# Fitting a minibinder to ribosomal protein bL25

The binder covered a patch of strands and loops on bL25, a protein of the bacterial large ribosomal subunit. The patch had a largely hydrophobic center and a rim bearing both positive and negative charges.

Target sequence: METTLAATIRTDSGKGIARKLRAAGRLPAVMYGPGHDAVPVVVDPTELQNIFRLTGDKNTIVDLQVDGRGVPALVRDVQRHPVTRELLHVDFFCVAEGRKIEVLVPVEPVGEPVGAVLGGRIRLIRRVLRARCEYGAIPSSFIVNVDHLDVNDMIRVSEIVPPEGVELVYDVDYNVITLYGKAMALEEEEEEEGEGEEGEGEEGSEEEAAETPSDREWHRR

Starting minibinder, 64 residues: DYERFLQVLSEGELDMFYVFLRYHAKNGREDKLIEDYREVYSDEEVETALEYAEYMEEEERRRQ

Predicted structure:
């Protein structure tokens, strides 16, 4: 019950409608399921923020109450104003028991690698992994033990054992975690490519310029 | 009759389909919705969801 969210179907959509809704203290959203066409709705942004505080994790599930009917949904995408952090738009993906969905789940390395005594440091080549599971089985993270890593060792996605009910989805057996050493740092210019590409916008941790709207994480692929 | 629907689809699936069907029927897009659902759900599941929608429309009519 703590994740119940009232949703009202809206008949109007468009550029100016969304701004008017936000000015009136309402949050434009869409809900979609297996079909290609979505149903536009309006929700209370304060109620949704309260749900986020309760869940604390990615992949939040809400019980959308639409016309008195409860439809469980995954919060698939959230757009926030880059400065004020106010909610601008939300995509809900309707889910069902017995149906598997694909989600992105964070990777969490744990342990003390043996190569740390030689100056090795954990480096996440992929911060999230694509997984397929029922919505009730979505893990908050994939815990990956790194005790055995020496400098230059890698953990590939095929080596990660998902929890019961969860399947990792990948086309290529890519590297997920490596132990990066000082010697590698000196030779970094010559070899740093194929493994660390796309997961992410490459840079830069330079500063607030990173507030760019990440609405482009269509993740190319 | 209601119990039979639940033997094929969950309550959430039935309600999801009903919500989507009612919205898209108002826009003349119900056939496309059904076609899309057939790509993911079996024929039995789609027929059950359609029967459920008819059942719920009848219930709403009786209550007026």
């Amino acid at each position: 019950m703590e994740t119940t969210l009232a949703a009202t179907i809206r008949t109007d959509s468009g550029k100016g409608i969304a701004r008017k809704l936000r000015a009136a203290g309402r949050l434009p959203a869409v809900m979609y399921g297996p079909g290609h066409d979505a149903v536009p709705v309006v929700v209370d942004p304060t109620e949704l923020q309260n749900i986020f505080r309760l869940t604390g994790d990615k992949n939040t599930i809400v019980d959308l109450q639409v016309d008195g009917r409860g439809v469980p949904a995954l919060v698939r995408d959230v757009q926030r104003h880059p400065v004020t952090r106010e909610l601008l738009h939300v995509d809900f993906f309707c889910v069902a028991e017995g149906r598997k969905i694909e989600v992105l789940v964070p990777v969490e390395p744990v342990g003390e690698p043996v190569g740390a005594v030689l100056g090795g440091r954990i480096r996440l080549i992929r911060r999230v992994l694509r997984a397929r599971c029922e919505y009730g089985a979505i893990p908050s993270s994939f815990i990956v033990n790194v005790d055995h890593l020496d400098v230059n060792d890698m953990i590939r996605v095929s080596e990660i054992v998902p929890p019961e009910g969860v399947e990792l989805v990948y086309d290529v057996d890519y590297n997920v975690i490596t132990l990066y050493g000082k010697a590698m740092a000196l030779e970094e210019e010559e070899e740093e490519e194929g493994e660390g590409e796309e997961g992410e916008g490459e840079e830069g941790s330079e500063e607030e310029a990173a507030e760019t709207p990440s609405d482009r994480e269509w993740h190319r692929r | 009759d209601y119990e039979r629907f639940l033997q094929v689809l969950s309550e959430g699936e039935l309600d999801m389909f009903y919500v989507f069907l009612r919205y898209h029927a108002k826009n003349g897009r119900e056939d496309k919705l059904i076609e899309d659902y057939r790509e993911v759900y079996s024929d039995e599941e789609v027929e059950t969801a359609l029967e459920y929608a008819e059942y719920m429309e009848e219930e709403e009519r009786r209550r007026q």

From the binder's second helix, M16, V19, F20 and Y23 covered the center, including target M31, V39, V66 and C94. The third helix lay along the target's P34–D37 loop, while acidic binder residues paired with target R69 and R99.

All structures and outcomes here were computed, and none reflects a measured affinity. Each design added substitutions to the best design so far, and they were carried forward only if it ranked better. Substitutions always refer to binder residues.

## 1. V19→T + D36→L + Y37→A

V19→T + D36→L + Y37→A ranked far worse than the starting design. Binder V19 had rested against target V66, binder D36 had hydrogen-bonded to the backbone of target H36, and binder Y37 had covered target P34. The variant could not be placed reliably, perhaps because it sacrificed both nonpolar surface and a hydrogen bond.

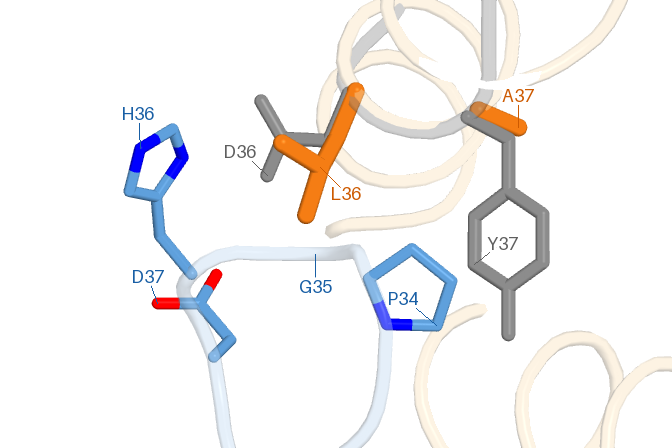
D36→L + Y37→A laid onto the earlier pose near target P34, G35, H36 and D37, with old side chains gray, new ones orange and target residues blue. Dashes in these pictures mark polar contacts in a single prediction; a bond that most other predictions lack is treated as absent in the text.

## 2. V19→L + L33→F

V19→L + L33→F was computed to be unfavorable relative to the start. Leucine preserved the contact with target V66, and the new ring reached target H36. However, binder M16 left target P34 and binder F20 left target C94, so gains along the loop may have come at the center's expense.

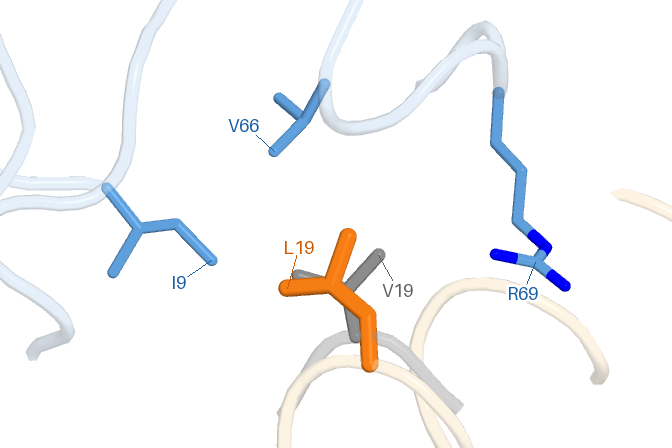
V19→L beside target I9, V66 and R69.

## 3. V19→E + F20→Y

With V19→E + F20→Y, the modelled interface deteriorated sharply, and the binding arrangement became uncertain. Binder F20 had nestled among target M31, Y32, V39 and C94, with binder V19 against target V66. Burying a carboxylate or hydroxyl in such surroundings would probably be costly.

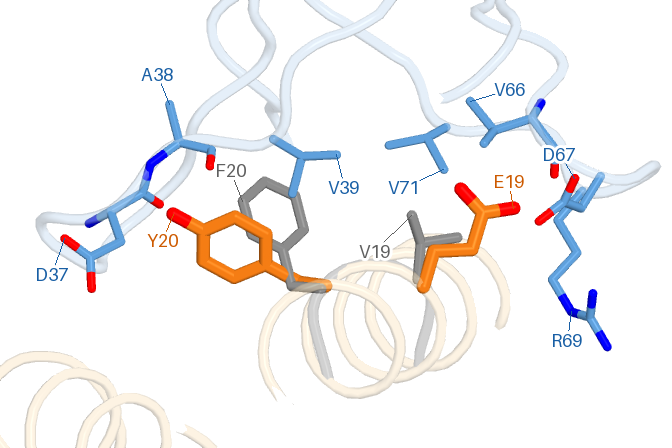
V19→E + F20→Y overlaid on the earlier pose, near target D37, V39, V66 and R69.

## 4. K32→I + E60→D

K32→I + E60→D was predicted to diminish binding greatly. Binder K32 had only grazed target H36 and D37, while binder E60 had formed a salt bridge with target R69. The shorter aspartate might not span that gap, but without a dependable model of the complex, the cause remained unclear.

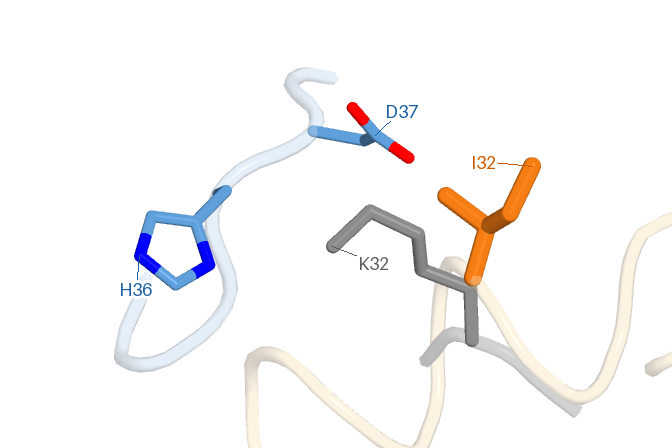
K32→I superimposed on the earlier pose beside target H36 and D37.

## 5. Y23→Q + R29→N

Y23→Q + R29→N was computed to be strongly unfavorable, leaving the binder's position unresolved. The tyrosine had spread across target I9, V39 and P40, and the arginine had paired with target D37. Glutamine probably replaced the broad ring poorly, although its effect was not isolated.

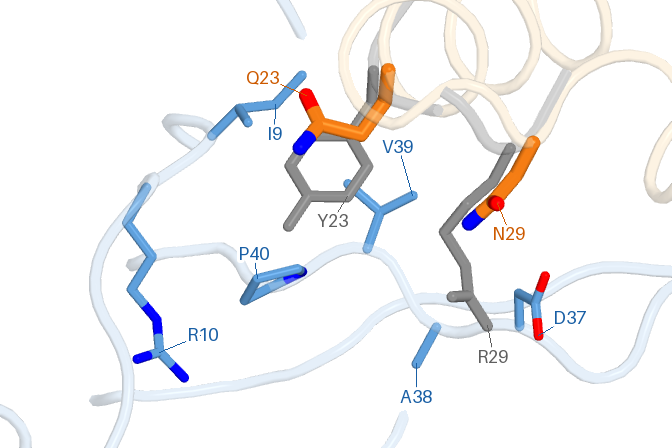
Y23→Q + R29→N with target I9, D37, V39 and P40.

## 6. D15→N + R29→G

D15→N + R29→G ranked better than the start and became the best design so far. Asparagine gave up the salt bridge to target R69 but stayed against that residue and hydrogen-bonded to the backbone of target G70. Glycine abandoned the pairing with target D37. Unlike aspartate's carboxylate, an amide can donate hydrogen bonds, which may have helped, as might glycine's flexibility in a binder loop.

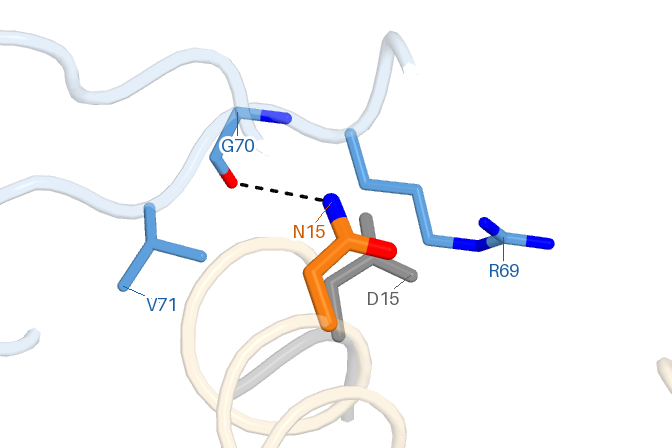
D15→N next to target R69, G70 and V71.

## 7. G12→K + L33→H

Against this new best design, G12→K + L33→H ranked far worse and yielded no trustworthy placement. Binder G12 had skimmed target G70, V71 and P72, possibly leaving too little room for lysine. Histidine also brought polarity where leucine had leaned on target D37.

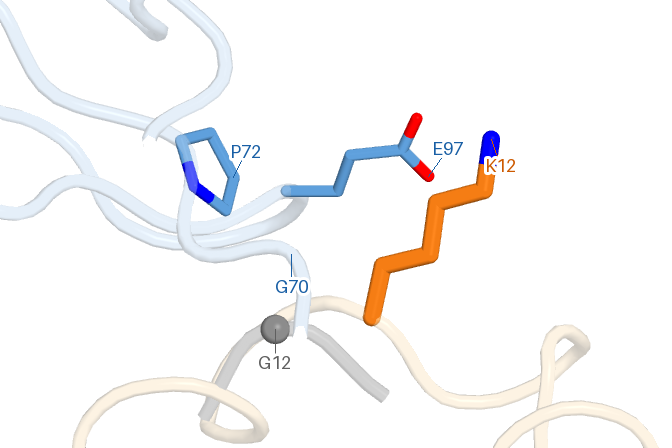
G12→K laid onto the earlier pose near target G70, P72 and E97.

## 8. N15→M + Y23→D

The modelled interface deteriorated severely with N15→M + Y23→D. Methionine's side chain could not donate a hydrogen bond to target G70, and aspartate put a charge where the ring had covered target I9, V39 and P40. Either change could explain why no clear docking arrangement emerged.

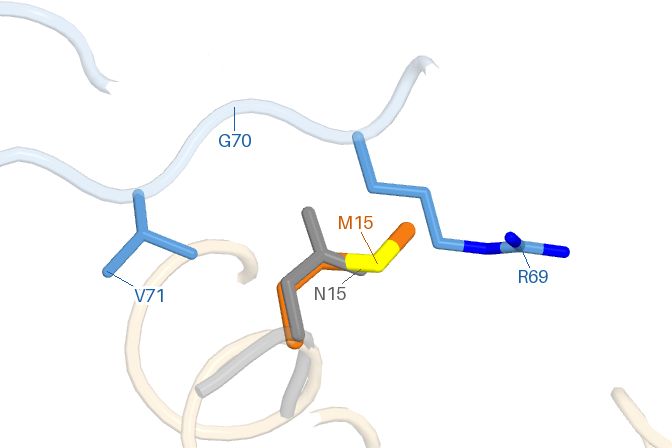
N15→M alongside target R69, G70 and V71.

## 9. M16→F + V40→L

M16→F + V40→L was predicted to diminish binding. Phenylalanine retained methionine's contacts with target P34 and C94 and added target V71, while leucine met target P34 as valine had. The contacts did not explain the decline, though both replacements were bulkier.

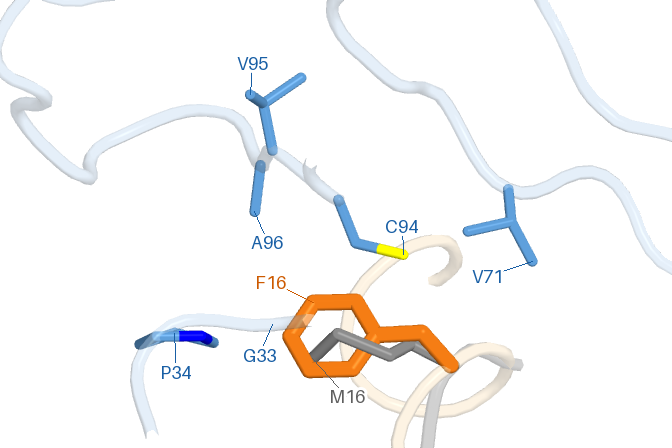
M16→F among target P34, V71, C94 and A96.

## 10. N15→F + D36→E

N15→F + D36→E ranked far worse. The ring lay against target V66, R69 and V71, but the hydrogen bond to target G70 vanished. Binder Y18 lost touch with target R69, which now hydrogen-bonded to binder Y52. Glutamate, like aspartate, sat near the negative charge of target D37. Added nonpolar contact apparently could not offset the losses.

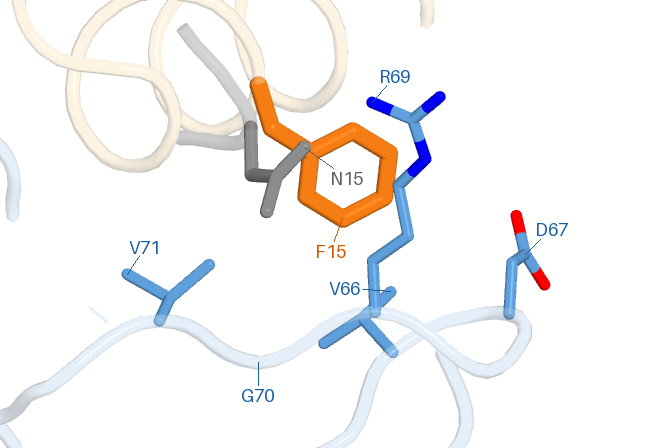
N15→F with target V66, R69, G70 and V71.

## 11. G12→S + R22→K + E45→L

G12→S + R22→K + E45→L was computed to be highly unfavorable, and the complex was poorly defined. Leucine removed the acid that had paired with target R99, serine added bulk near target G70 and P72, and lysine kept a positive charge that had sat near target R69. Crowding or the missing salt bridge could have been responsible.

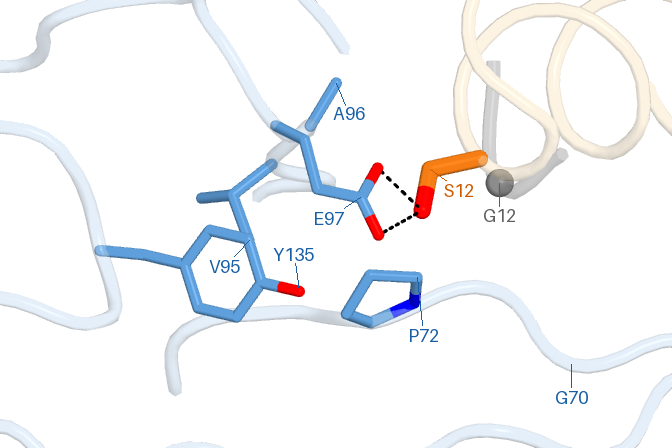
G12→S near target G70, P72, A96 and E97.

## 12. N15→R + M16→V + Y23→F

N15→R + M16→V + Y23→F was predicted to diminish binding substantially, with no reliable fit found. Arginine risked repulsion from target R69, valine offered less reach toward target P34 and C94, and phenylalanine removed the hydroxyl from the ring covering target I9, V39 and P40. Their separate costs were unknown.

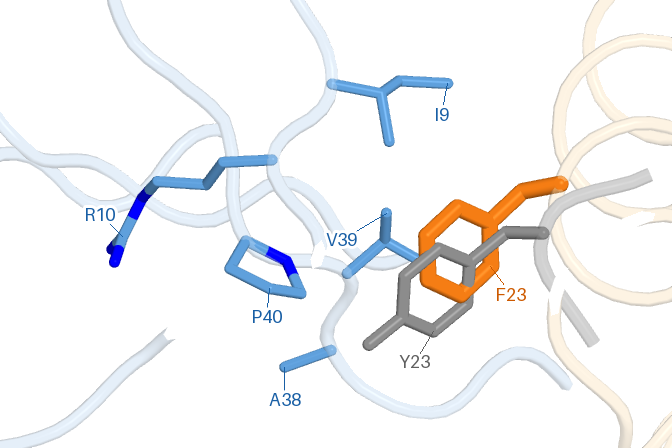
Y23→F beside target I9, R10, V39 and P40.

## 13. V19→M + Y37→M

V19→M + Y37→M ranked about the same as the best design so far and was not kept. Binder M19 extended beyond target V66 to I9 and R69, and binder M37 met target H36, whereas tyrosine had brushed target P34. Losses elsewhere, including binder M16's contact with target P34, may have cancelled these gains.

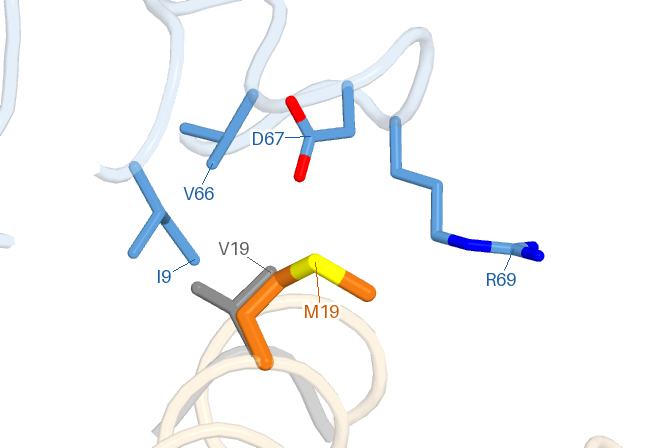
V19→M among target I9, V66, D67 and R69.

## 14. R22→S + L33→I + E45→F

With R22→S + L33→I + E45→F, the modelled interface deteriorated markedly and its geometry became doubtful. Serine removed a like charge near target R69, but phenylalanine could not maintain the salt bridge to target R99. Isoleucine, replacing the leucine against target D37, may also have suited the helix less well.

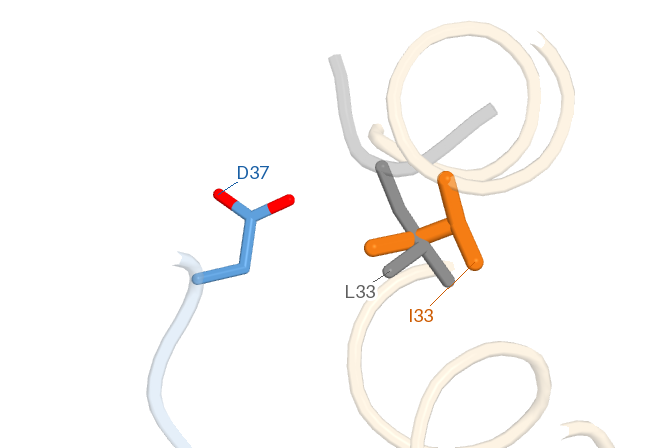
L33→I next to target D37.

## 15. V19→F + Y23→D + E45→Q

V19→F + Y23→D + E45→Q ranked far worse and gave no convincing bound structure. Each substitution carried a plausible penalty: crowding at target V66, a charge in place of aromatic cover over target I9, V39 and P40, and loss of the ion pair with target R99.

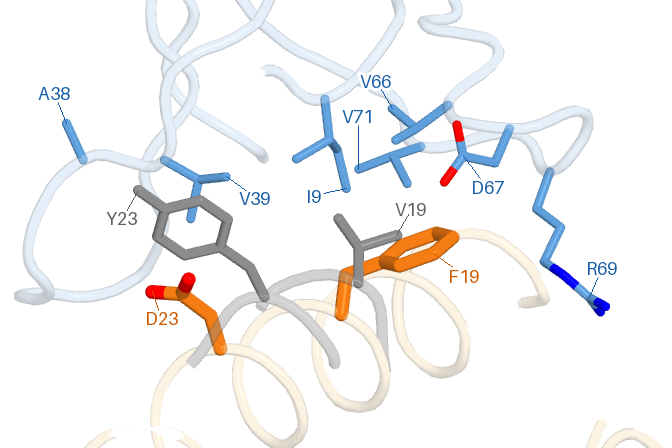
V19→F + Y23→D with target I9, V39, V66 and R69.

## 16. V19→L + Y37→F

V19→L + Y37→F was predicted to boost binding, and both joined the substitutions from design 6. Leucine reached target R69 as well as V66, and phenylalanine settled against target P34, which tyrosine had only brushed. Binder Y52 also hydrogen-bonded to target R69. Closer nonpolar packing was a plausible cause, but V19→L had also appeared in the unfavorable design 2, so it could not take the credit alone.

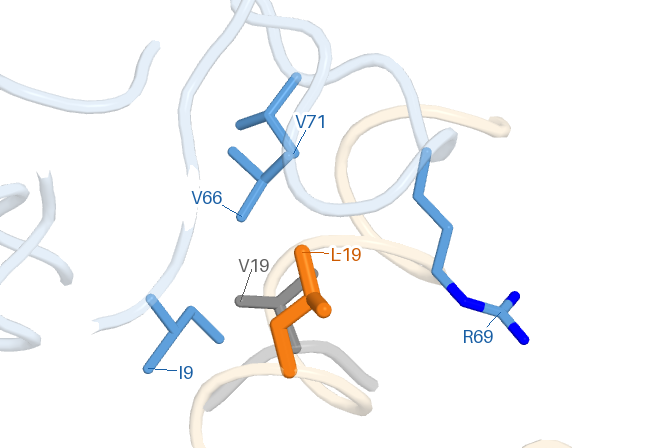
V19→L amid target I9, V66, R69 and V71.

## 17. M16→L + K32→N

Compared with design 16, M16→L + K32→N was computed to be very unfavorable. Methionine had fitted among target P34, V71 and C94, whereas lysine had scarcely reached target D37. Branched leucine may have matched that space poorly, though the variant's placement was too uncertain to tell.

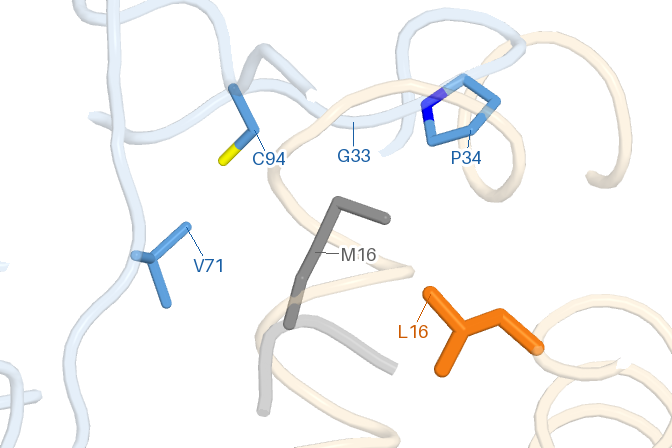
M16→L overlaid on the earlier pose near target G33, P34, V71 and C94.

## 18. K26→E + L33→F + E57→L

The modelled interface improved over design 16 with K26→E + L33→F + E57→L, and all were kept. Binder position 33 traded contact with target D37 for H36, whose ring can suit an aromatic partner. Binder R22 and K32 gained salt bridges to target D67 and D37, respectively, while binder M16 lost target P34 and V71. Binder positions 26 and 57 made no lasting target contact before or after, but may have acted indirectly.

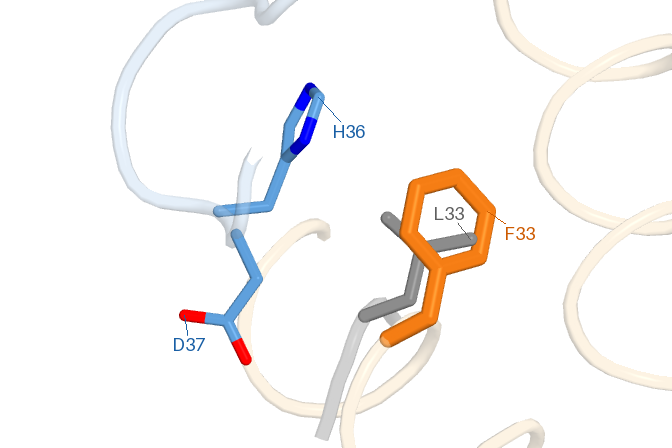
L33→F beside target H36 and D37.

## The final design

Design 18 was the overall best, ranking far better than the start with a confidently predicted interface. It carried D15→N + V19→L + K26→E + R29→G + L33→F + Y37→F + E57→L.

Final sequence: DYERFLQVLSEGELNMFYLFLRYHAENGGEDKFIEDFREVYSDEEVETALEYAEYMLEEERRRQ

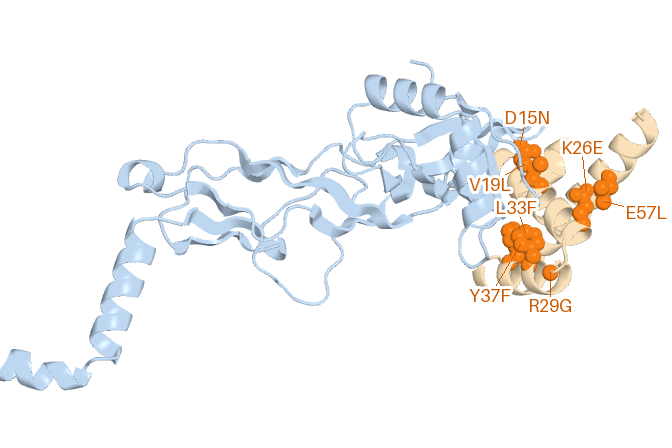
The final complex, with the target pale blue, the binder pale orange and side chains that differ from the start as orange spheres.

## What this target wants from a binder

The predictions favored a hydrophobic face on the binder's second helix: flexible M16 against target C94, medium-sized L19 against target I9 and V66, aromatic F20 over target M31, Y32 and V39, and Y23 across target I9, V39 and P40.

At the rim, they favored an amide at binder position 15 for target R69 and the G70 backbone, acids at binder 13 and 45 for target R99, and basic residues at binder 22 and 32 for target D67 and D37. Along the target loop, binder F33 met H36 and binder V40 met P34. Context seemed to matter, since V19→L + L33→F ranked worse in the starting design, yet both belonged to the final one.

The predictions disfavored designs that enlarged binder G12, replaced M16 or Y23, put polar residues at 19 or 20, placed large side chains at 15, or removed the charge of E45. Because substitutions always came in groups, these preferences were inferences rather than isolated effects.